# Reworking an Antibody Fv Against a Bacterial Ribonuclease P Protein

The target is the ribonuclease P protein component from Calditrichota.

Target sequence: MSSKKFALPRKKILKRAAEIQAVFDAGIKRSGKYLTLFLKPESVGHEKFAVFINRRVGKAVQRNRMKRLIREIYRLHPDWFRGYSVIIYIKRFRDDYHYLEREVHQLLSRQA

Starting antibody Fv (HC, heavy chain; LC, light chain; each numbered sequentially): VH: EVQLVESGGGLVQPGGSLRLSCAASGFTLSNYDMHWVRQAPGKGLEWVASIESYDDFTSYADSVKGRFTISADTSKNTAYLQMNSLRAEDTAVYYCARYRYVYLDGSPFQVADYWGQGTLVTVSS VL: DIQMTQSPSSLSASVGDRVTITCRASQSIGSALAWYQQKPGKAPKLLIYSGSTLKSGVPSRFSGSRSGTDFTLTISSLQPEDFATYYCQQYLYARDTFGQGTKVEIK

Predicted structure:
Amino acid sequence: MSSKKFALPRKKILKRAAEIQAVFDAGIKRSGKYLTLFLKPESVGHEKFAVFINRRVGKAVQRNRMKRLIREIYRLHPDWFRGYSVIIYIKRFRDDYHYLEREVHQLLSRQA
Amino acid sequence: EVQLVESGGGLVQPGGSLRLSCAASGFTLSNYDMHWVRQAPGKGLEWVASIESYDDFTSYADSVKGRFTISADTSKNTAYLQMNSLRAEDTAVYYCARYRYVYLDGSPFQVADYWGQGTLVTVSS
Amino acid sequence: DIQMTQSPSSLSASVGDRVTITCRASQSIGSALAWYQQKPGKAPKLLIYSGSTLKSGVPSRFSGSRSGTDFTLTISSLQPEDFATYYCQQYLYARDTFGQGTKVEIK
Repeated sequence: MSSKKFALPRKKILKRAAEIQAVFDAGIKRSGKYLTLFLKPESVGHEKFAVFINRRVGKAVQRNRMKRLIREIYRLHPDWFRGYSVIIYIKRFRDDYHYLEREVHQLLSRQA
Repeated sequence: EVQLVESGGGLVQPGGSLRLSCAASGFTLSNYDMHWVRQAPGKGLEWVASIESYDDFTSYADSVKGRFTISADTSKNTAYLQMNSLRAEDTAVYYCARYRYVYLDGSPFQVADYWGQGTLVTVSS
Repeated sequence: DIQMTQSPSSLSASVGDRVTITCRASQSIGSALAWYQQKPGKAPKLLIYSGSTLKSGVPSRFSGSRSGTDFTLTISSLQPEDFATYYCQQYLYARDTFGQGTKVEIK
């Protein structure tokens, strides 16, 4: 499936430093083996997203690949993130869409 | 009020073991990364280990890897450092520290925003 | 790994003096630098992060600045409670790396 066919709208992207910091500060943190999610409650229709990666993960090409996989997971699962602005932080390299998809889903269903 | 209180330090012979505790209050441990940083007498600060307290994601300095184990019990709001096969060079004050994400200049960083008082570990024959 | 070189290793100053401490990174770290204060027998306290941002509750006489890979901590008017050792720390790459410290002694 082409990722360009399902590109994220610009309004869905966390860009403002204050908004990003608010998700880090106020978000519920849920950590897995490869990913950490920060989930901040948000009015439905106003949810935003960002992905960041630990600079120690792999090479630049690998880091860009991981970010693309995570953006794809977010884009293809709008129901999973309803009611939250979310940051997904990548801390280990794993070039496996389905593994990462399962980890994201597991972290979203976890009790805090 | 955020507080971190270390305990469990003491005198131990080379090859011995100790378990350090870091009791947290004023915040939920599982929402933060916890680190141990040590300071040998008269020396600077040396990072030792880190844990994401909910999921046991851990990292270690090369000097302690295989000998030290960091862990957390979120029900007790406490982090631990199990130290085995202790050596004279492990003699230090051991601090636990809370790390939080800070976004600046387009990147997230982690900084130690609160430290405990430290607990002294002396490894001596 | 990134080496952090602090200077001076120690200094003596009087109350009211302007004190400057420097920290050089062996390679670019952007603004990913923190300053800590440690008083004798006490834990380090975060003063400044991101090169120049004061932590909440830190007196305004403390400031941080950056020029390339050189970072400066300045105390504009030294107070008796500022007797301490100061450490820089980079947190951009790999594991945390601390400078060797600068001891500030009050005459």

Structures and outcomes alike were computed, not measured: a model generated each interface, and its binding was predicted by scoring that interface.

## 1. HC F57D + HC Y101W

In CDR-H2, HC F57 lay against target K91 and R92. In CDR-H3, HC Y101 covered target F24, F38 and Y89, while its backbone hydrogen-bonded to Q21. When F57D + Y101W was introduced, the complex with the target was predicted to be tighter, and both substitutions were carried forward. D57 formed a salt bridge with target R92, and W101 kept every contact of the tyrosine. An acidic side chain probably suits this basic edge better than a phenyl ring, though the pair was not separated.

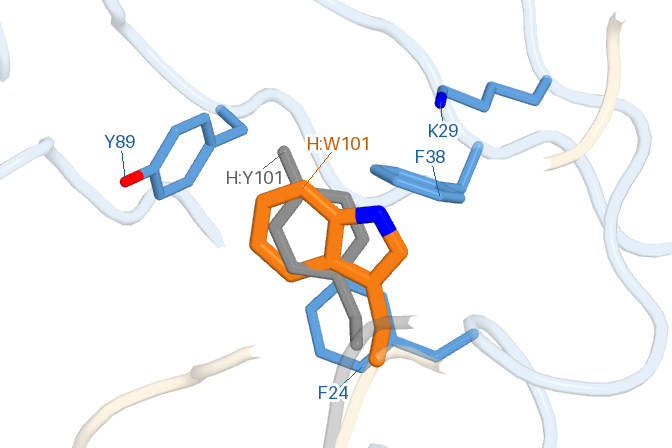
Close-up of HC Y101W, with the old side chain in gray, the new one in orange and target residues F24, K29, F38 and Y89 in blue. Here and below, any dashes link polar atoms that lie close in one sampled model; the text counts only contacts that most of the models share.

## 2. HC E52A + LC A94D

HC E52, in CDR-H2, formed salt bridges with target K29 and K91 and hydrogen bonds to S31 and T36. LC A94, in CDR-L3, only grazed target R56. The predicted effect of E52A + A94D on binding was to leave it about as it was, so the parent was retained. A52 kept just a faint touch on K29, whereas LC D94 gained a salt bridge with R56. The new charge pair may have offset those lost at position 52.

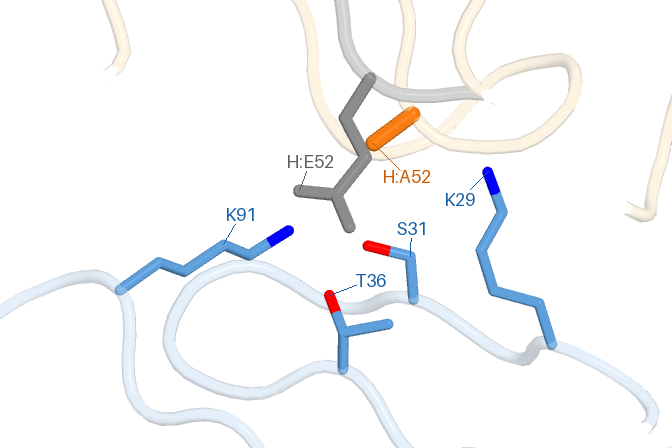
Close-up of HC E52A, with target residues K29, S31, T36 and K91.

## 3. HC S30I + HC G106L

Both positions were peripheral: HC S30 (CDR-H1) brushed target K29, and HC G106 (CDR-H3) brushed target F52. The predicted affinity of the S30I + G106L mutant, set against the parent, came out behind, and neither substitution was kept. I30 lost its slight contact, while L106 still only skimmed F52. Such small changes in contact do not explain the result.

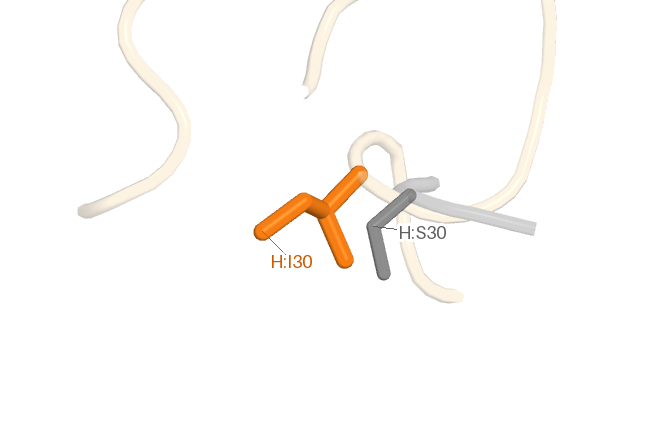
Close-up of HC S30I, with no target residue close enough to be drawn.

## 4. HC P108R + LC R95Q

HC P108, in CDR-H3, rested against target F24, F52 and Y89. LC R95, in CDR-L3, had no lasting contact with the target. Binding of the target after P108R + R95Q was predicted to deteriorate markedly, and the parent stood. R108 stayed against F24 and Y89 and hydrogen-bonded to Y89, but lost F52. HC N31 gained hydrogen bonds to the backbone of G27 and K29. LC Q95 remained without contact. A long, charged side chain was probably a poor replacement for compact proline on this aromatic surface.

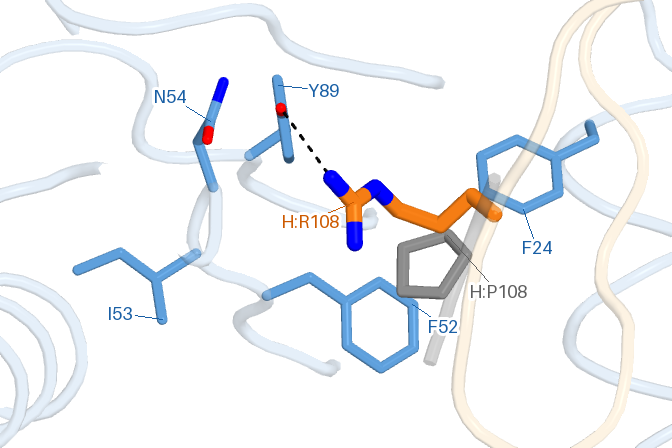
Close-up of HC P108R, with target residues F24, F52, I53, N54 and Y89.

## 5. HC S53L + HC P108Y

HC S53, in CDR-H2, made no steady contact with the target; HC P108 again covered target F24, F52 and Y89. When S53L + P108Y was introduced, the complex with the target was predicted to be far weaker, and the parent was unchanged. L53 merely skimmed S31. Y108 kept all three aromatic neighbors and added a hydrogen bond to the backbone of I53, so the contact list looked fuller, not poorer. The greater bulk of tyrosine may have strained the fit, but the contacts do not show this.

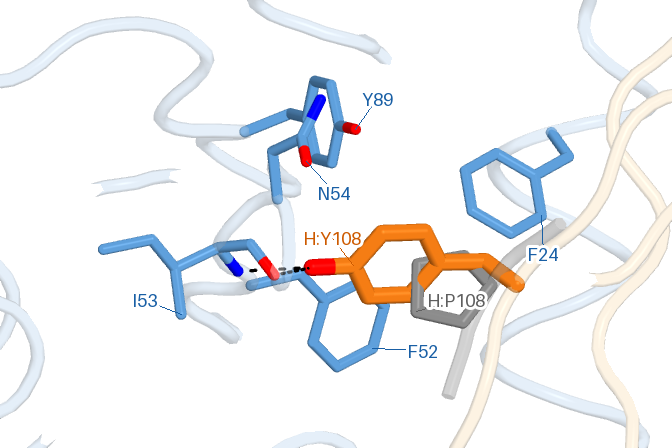
Close-up of HC P108Y, with target residues F24, F52, I53, N54 and Y89.

## 6. HC E52Y + HC D57E + HC Y103W

Here HC E52 bridged target K29 and K91, and HC D57 paired with target R92. HC Y103, in CDR-H3, sat against target A17, I20, F24 and F52, with a backbone hydrogen bond to Q21. The predicted effect of E52Y + D57E + Y103W was to weaken binding severely, and none was carried forward. The modelled complex was too uncertain for its new contacts to be read, so the loss cannot be assigned to any one substitution.

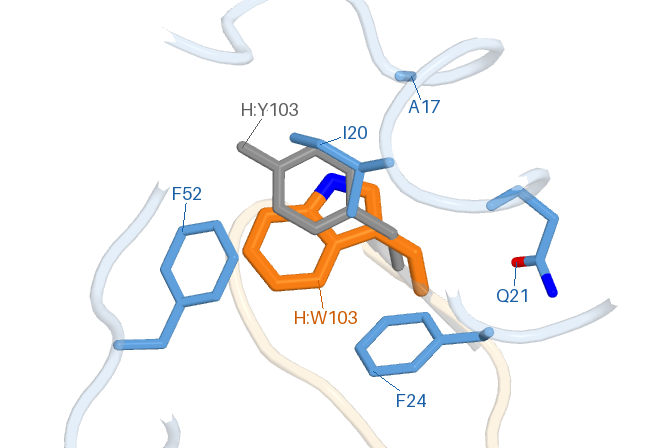
Close-up of HC Y103W, with target residues A17, I20, Q21, F24 and F52.

## 7. HC N31E + HC E52Q + HC D56T

HC N31 (CDR-H1) grazed target K29, HC E52 held its salt bridges with K29 and K91, and HC D56 (CDR-H2) had no steady contact. The predicted affinity of the N31E + E52Q + D56T mutant, set against the parent, came out about even, and the parent was retained. Q52 kept only a hydrogen bond to K91, and the neighboring HC D33 lost its salt bridge with K29. HC D55 gained a hydrogen bond to S31, which may have compensated in part.

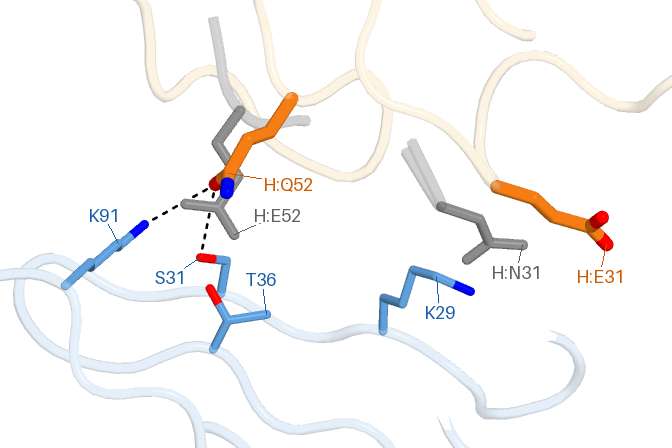
Close-up of HC E52Q and HC N31E, with target residues K29, S31, T36 and K91.

## 8. HC E52N + HC D57S + LC A94D

These substitutions replaced HC E52, with its salt bridges to target K29 and K91; HC D57, paired with target R92; and LC A94, which skimmed target R56. Binding of the target after E52N + D57S + A94D was predicted to deteriorate, and the parent stood. None of the three new side chains made a steady contact, LC D94 included. Removing two acidic groups from a basic surface is the likely cause, with their shares unresolved.

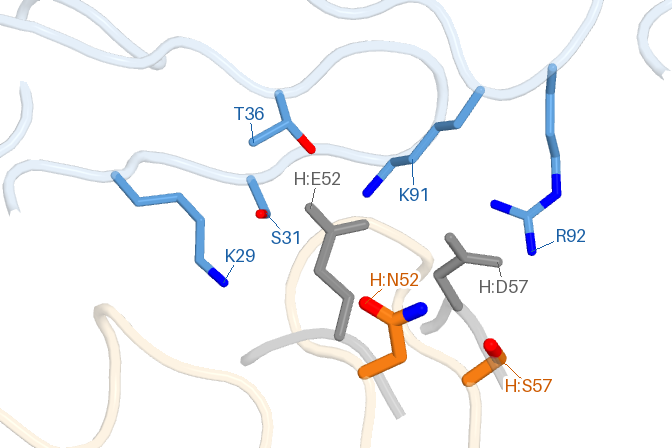
Close-up of HC E52N and HC D57S, with target residues K29, S31, T36, K91 and R92.

## 9. HC S30D + HC W101M

HC S30 touched target K29 only lightly, while HC W101 covered target F24, F38 and Y89. When S30D + W101M was introduced, the complex with the target was predicted to be weaker, and neither was kept. D30 made no steady contact. M101 retained the tryptophan's listed contacts, including the backbone hydrogen bond to Q21. Methionine lacks an aromatic ring, which may matter among aromatic neighbors.

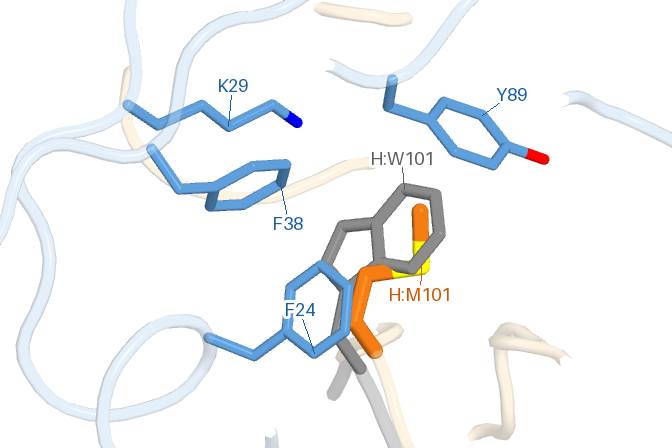
Close-up of HC W101M, with target residues F24, K29, F38 and Y89.

## 10. HC Y54D + HC D55S + HC D57G

All three positions lie in CDR-H2. HC Y54 lay against target R110, HC D55 had no steady contact, and HC D57 held its salt bridge with target R92. The predicted effect of Y54D + D55S + D57G was to strengthen binding, and all three were carried forward. D54 formed a salt bridge with K29 and hydrogen bonds to S31, S55 settled against S31, and G57 touched nothing. The new acidic contact with K29 probably outweighed the lost one with R92.

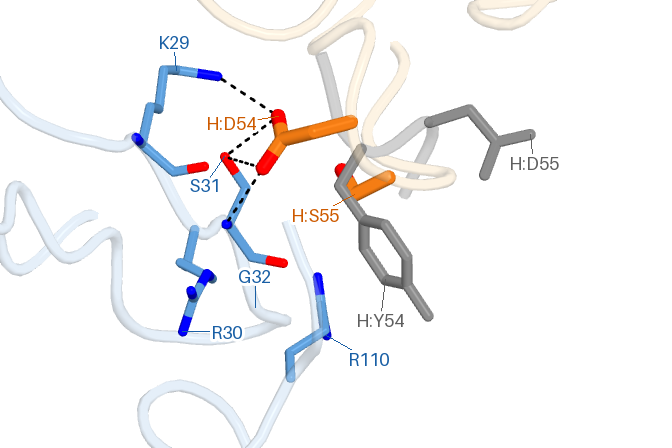
Close-up of HC Y54D and HC D55S, with target residues K29, R30, S31, G32 and R110.

## 11. HC E52R + HC Y103F

In the new parent, HC E52 formed a salt bridge with target K91. HC Y103 sat against target A17, I20 and F52, its backbone bonded to Q21. The predicted affinity of the E52R + Y103F mutant, set against the parent, came out far behind, and the parent was retained. F103 kept all the listed contacts of Y103. R52 made none, and HC D54 lost its bonds to K29 and S31. Placing a positive charge near target lysines was probably unfavorable, though Y103F cannot be cleared.

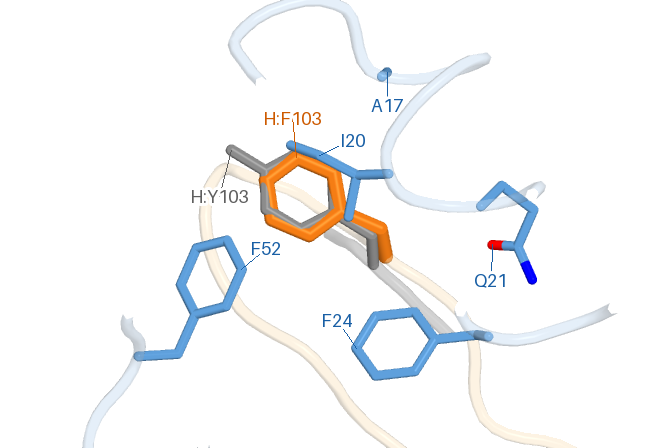
Close-up of HC Y103F, with target residues A17, I20, Q21, F24 and F52.

## 12. HC G57D + LC L92Y

HC G57 was without contact, and LC L92, in CDR-L3, only brushed target R55 and R56. Binding of the target after G57D + L92Y was predicted to improve, and both substitutions were carried forward. D57 formed salt bridges with K91 and R92. LC Y92 lay against R55 and hydrogen-bonded to it through both side chain and backbone. Restored negative charge and a larger, polar aromatic ring plausibly both helped, but their shares are unknown.

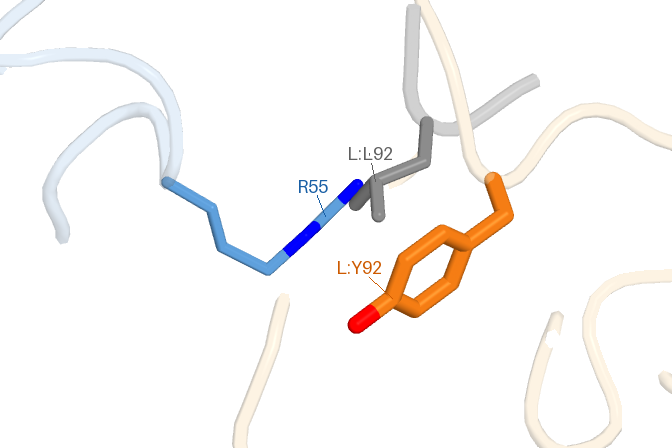
Close-up of LC L92Y, with target residue R55.

## 13. HC D54R + HC R100H

HC D54 held target K29 and S31, and HC R100, in CDR-H3, formed a salt bridge with target D25. When D54R + R100H was introduced, the complex with the target was predicted to be weaker, and the parent stood. R54 only grazed S31 and Q111, while H100 kept a hydrogen bond to D25. The reversed charge at position 54, beside basic K29, is a likely contributor.

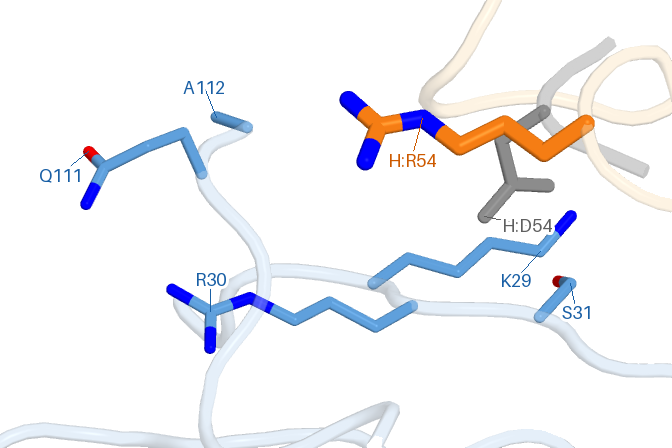
Close-up of HC D54R, with target residues K29, R30, S31, Q111 and A112.

## 14. HC E52I + HC Y103K

HC E52 now bridged both target K29 and K91 and hydrogen-bonded to S31 and T36; HC Y103 covered target A17, I20 and F52. The predicted effect of E52I + Y103K was to weaken binding severely, and neither was kept. I52 merely skimmed K29, S31 and K91. K103 kept I20, F52 and the backbone bond to Q21, but lost A17. A charged chain probably suits this largely nonpolar pocket less well than an aromatic ring, although the loss of E52 may also count.

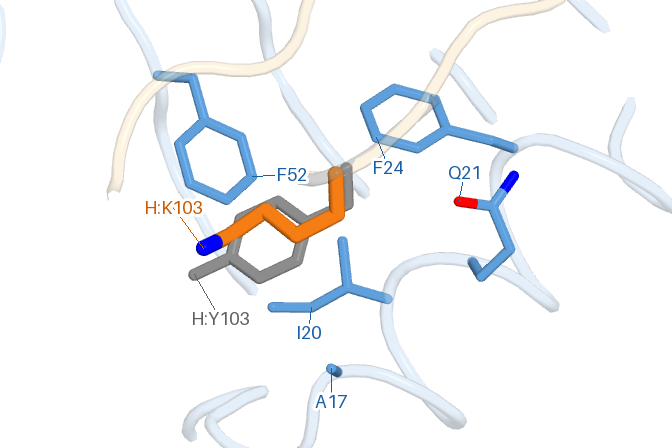
Close-up of HC Y103K, with target residues A17, I20, Q21, F24 and F52.

## 15. HC R100K + HC Q110T + LC D96P

HC R100 paired with target D25, whereas HC Q110 (CDR-H3) and LC D96 (CDR-L3) had no steady contact. The predicted affinity of the R100K + Q110T + D96P mutant, set against the parent, came out about even, and the parent was retained. K100 preserved the salt bridge with D25, and the other two positions stayed without contact. Lysine carries the same positive charge as arginine, which fits the result.

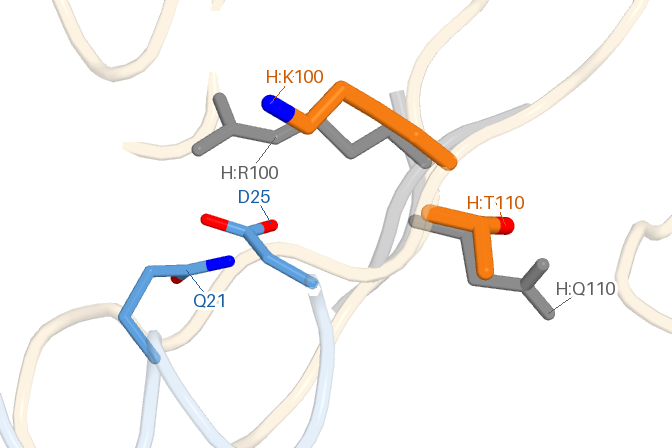
Close-up of HC R100K and HC Q110T, with target residues Q21 and D25.

## 16. HC Y103W + HC P108Y

HC Y103 sat against target A17, I20 and F52, and HC P108 against target F24, F52 and Y89. Binding of the target after Y103W + P108Y was predicted to deteriorate sharply, and the parent stood. W103 kept its neighbors and added F24; Y108 lost F52 but hydrogen-bonded to Y89. Across the interface, LC Y92 lost its side-chain contacts with R55. Two larger side chains may have crowded the site.

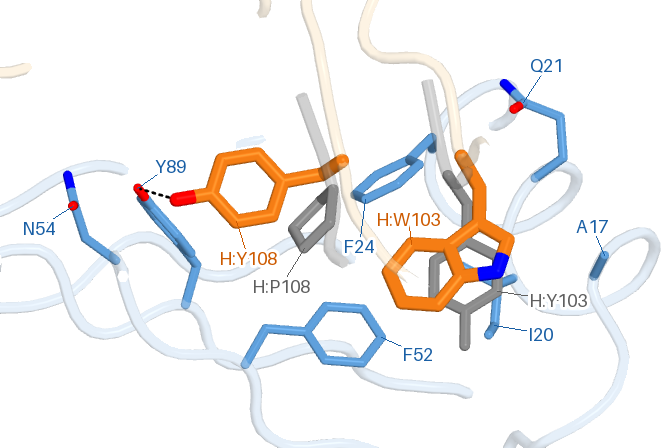
Close-up of HC Y103W and HC P108Y, with target residues A17, I20, Q21, F24, F52, N54 and Y89.

## 17. HC E52D + HC D54L

HC E52 and HC D54 both formed salt bridges with target K29 and hydrogen bonds to S31; E52 also reached K91 and T36. When E52D + D54L was introduced, the complex with the target was predicted to be about the same, and the parent was kept. D52 preserved both salt bridges and the bond to S31, while L54 lay against K29, R30 and S31. The charge retained at position 52 may have cushioned the loss at 54.

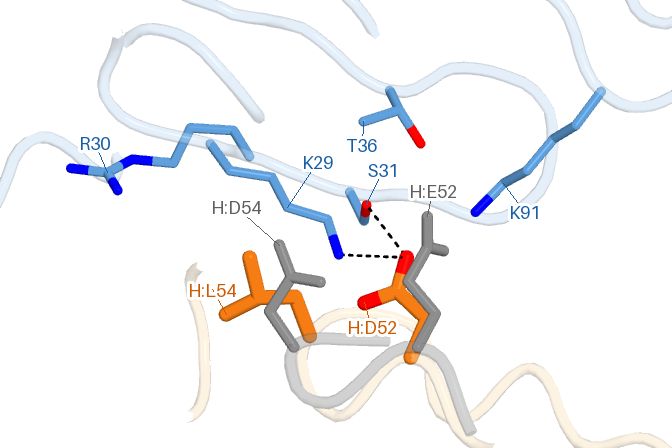
Close-up of HC E52D and HC D54L, with target residues K29, R30, S31, T36 and K91.

## The Final Design

The best design was therefore the parent established by G57D + L92Y. Relative to the start it carries HC Y54D, D55S, F57D and Y101W, and LC L92Y, and its predicted binding is far better.

Final sequence: VH: EVQLVESGGGLVQPGGSLRLSCAASGFTLSNYDMHWVRQAPGKGLEWVASIESDSDDTSYADSVKGRFTISADTSKNTAYLQMNSLRAEDTAVYYCARYRWVYLDGSPFQVADYWGQGTLVTVSS VL: DIQMTQSPSSLSASVGDRVTITCRASQSIGSALAWYQQKPGKAPKLLIYSGSTLKSGVPSRFSGSRSGTDFTLTISSLQPEDFATYYCQQYYYARDTFGQGTKVEIK

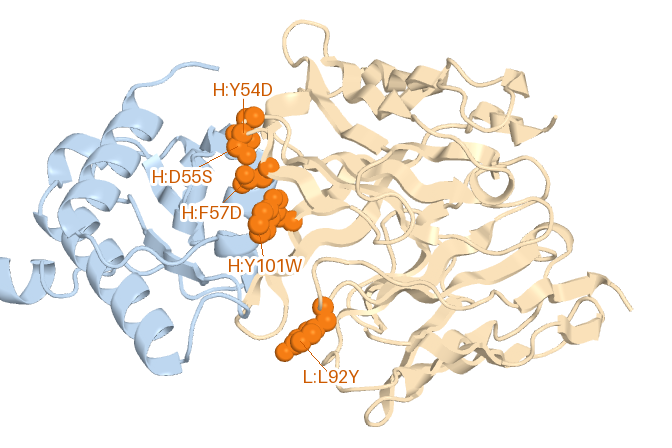
The whole final complex, with the target in pale blue, the binder in pale orange and the side chains that differ from the start as orange spheres.

## What This Target Wants from a Binder

Every substitution was tried in company, so these lessons are what the predictions favor, not isolated effects.

The target's basic strip, K29, K91 and R92, favors acidic side chains in CDR-H2. Aspartate at HC 57 appeared in two improved mutants, although glycine there was tolerated when D54 arrived. Aspartate at HC 54 is favored, and arginine is best avoided; leucine was accepted alongside E52D. At HC 52, glutamate is a sound choice, but alanine, glutamine and aspartate each appeared in mutants predicted to be about even. Arginine, tyrosine and isoleucine there accompanied large losses, always beside a change at Y103.

The nonpolar and aromatic surface formed by A17, I20, F24, F38, F52 and Y89 is served by CDR-H3. Tyrosine at HC 103 is best left alone: tryptophan, phenylalanine and lysine all came with large predicted losses, never in isolation. Proline at HC 108 deserves the same caution, since arginine and tyrosine fared badly even while keeping many contacts. At HC 101, a large aromatic side chain is favored over methionine.

At HC 100, a positive charge suits target D25, and lysine appears able to stand in for arginine. On the light chain, tyrosine at LC 92 offers ring contact and hydrogen bonding to R55. Finally, a longer contact list did not guarantee better predicted binding: compact, well-matched side chains are favored over added bulk.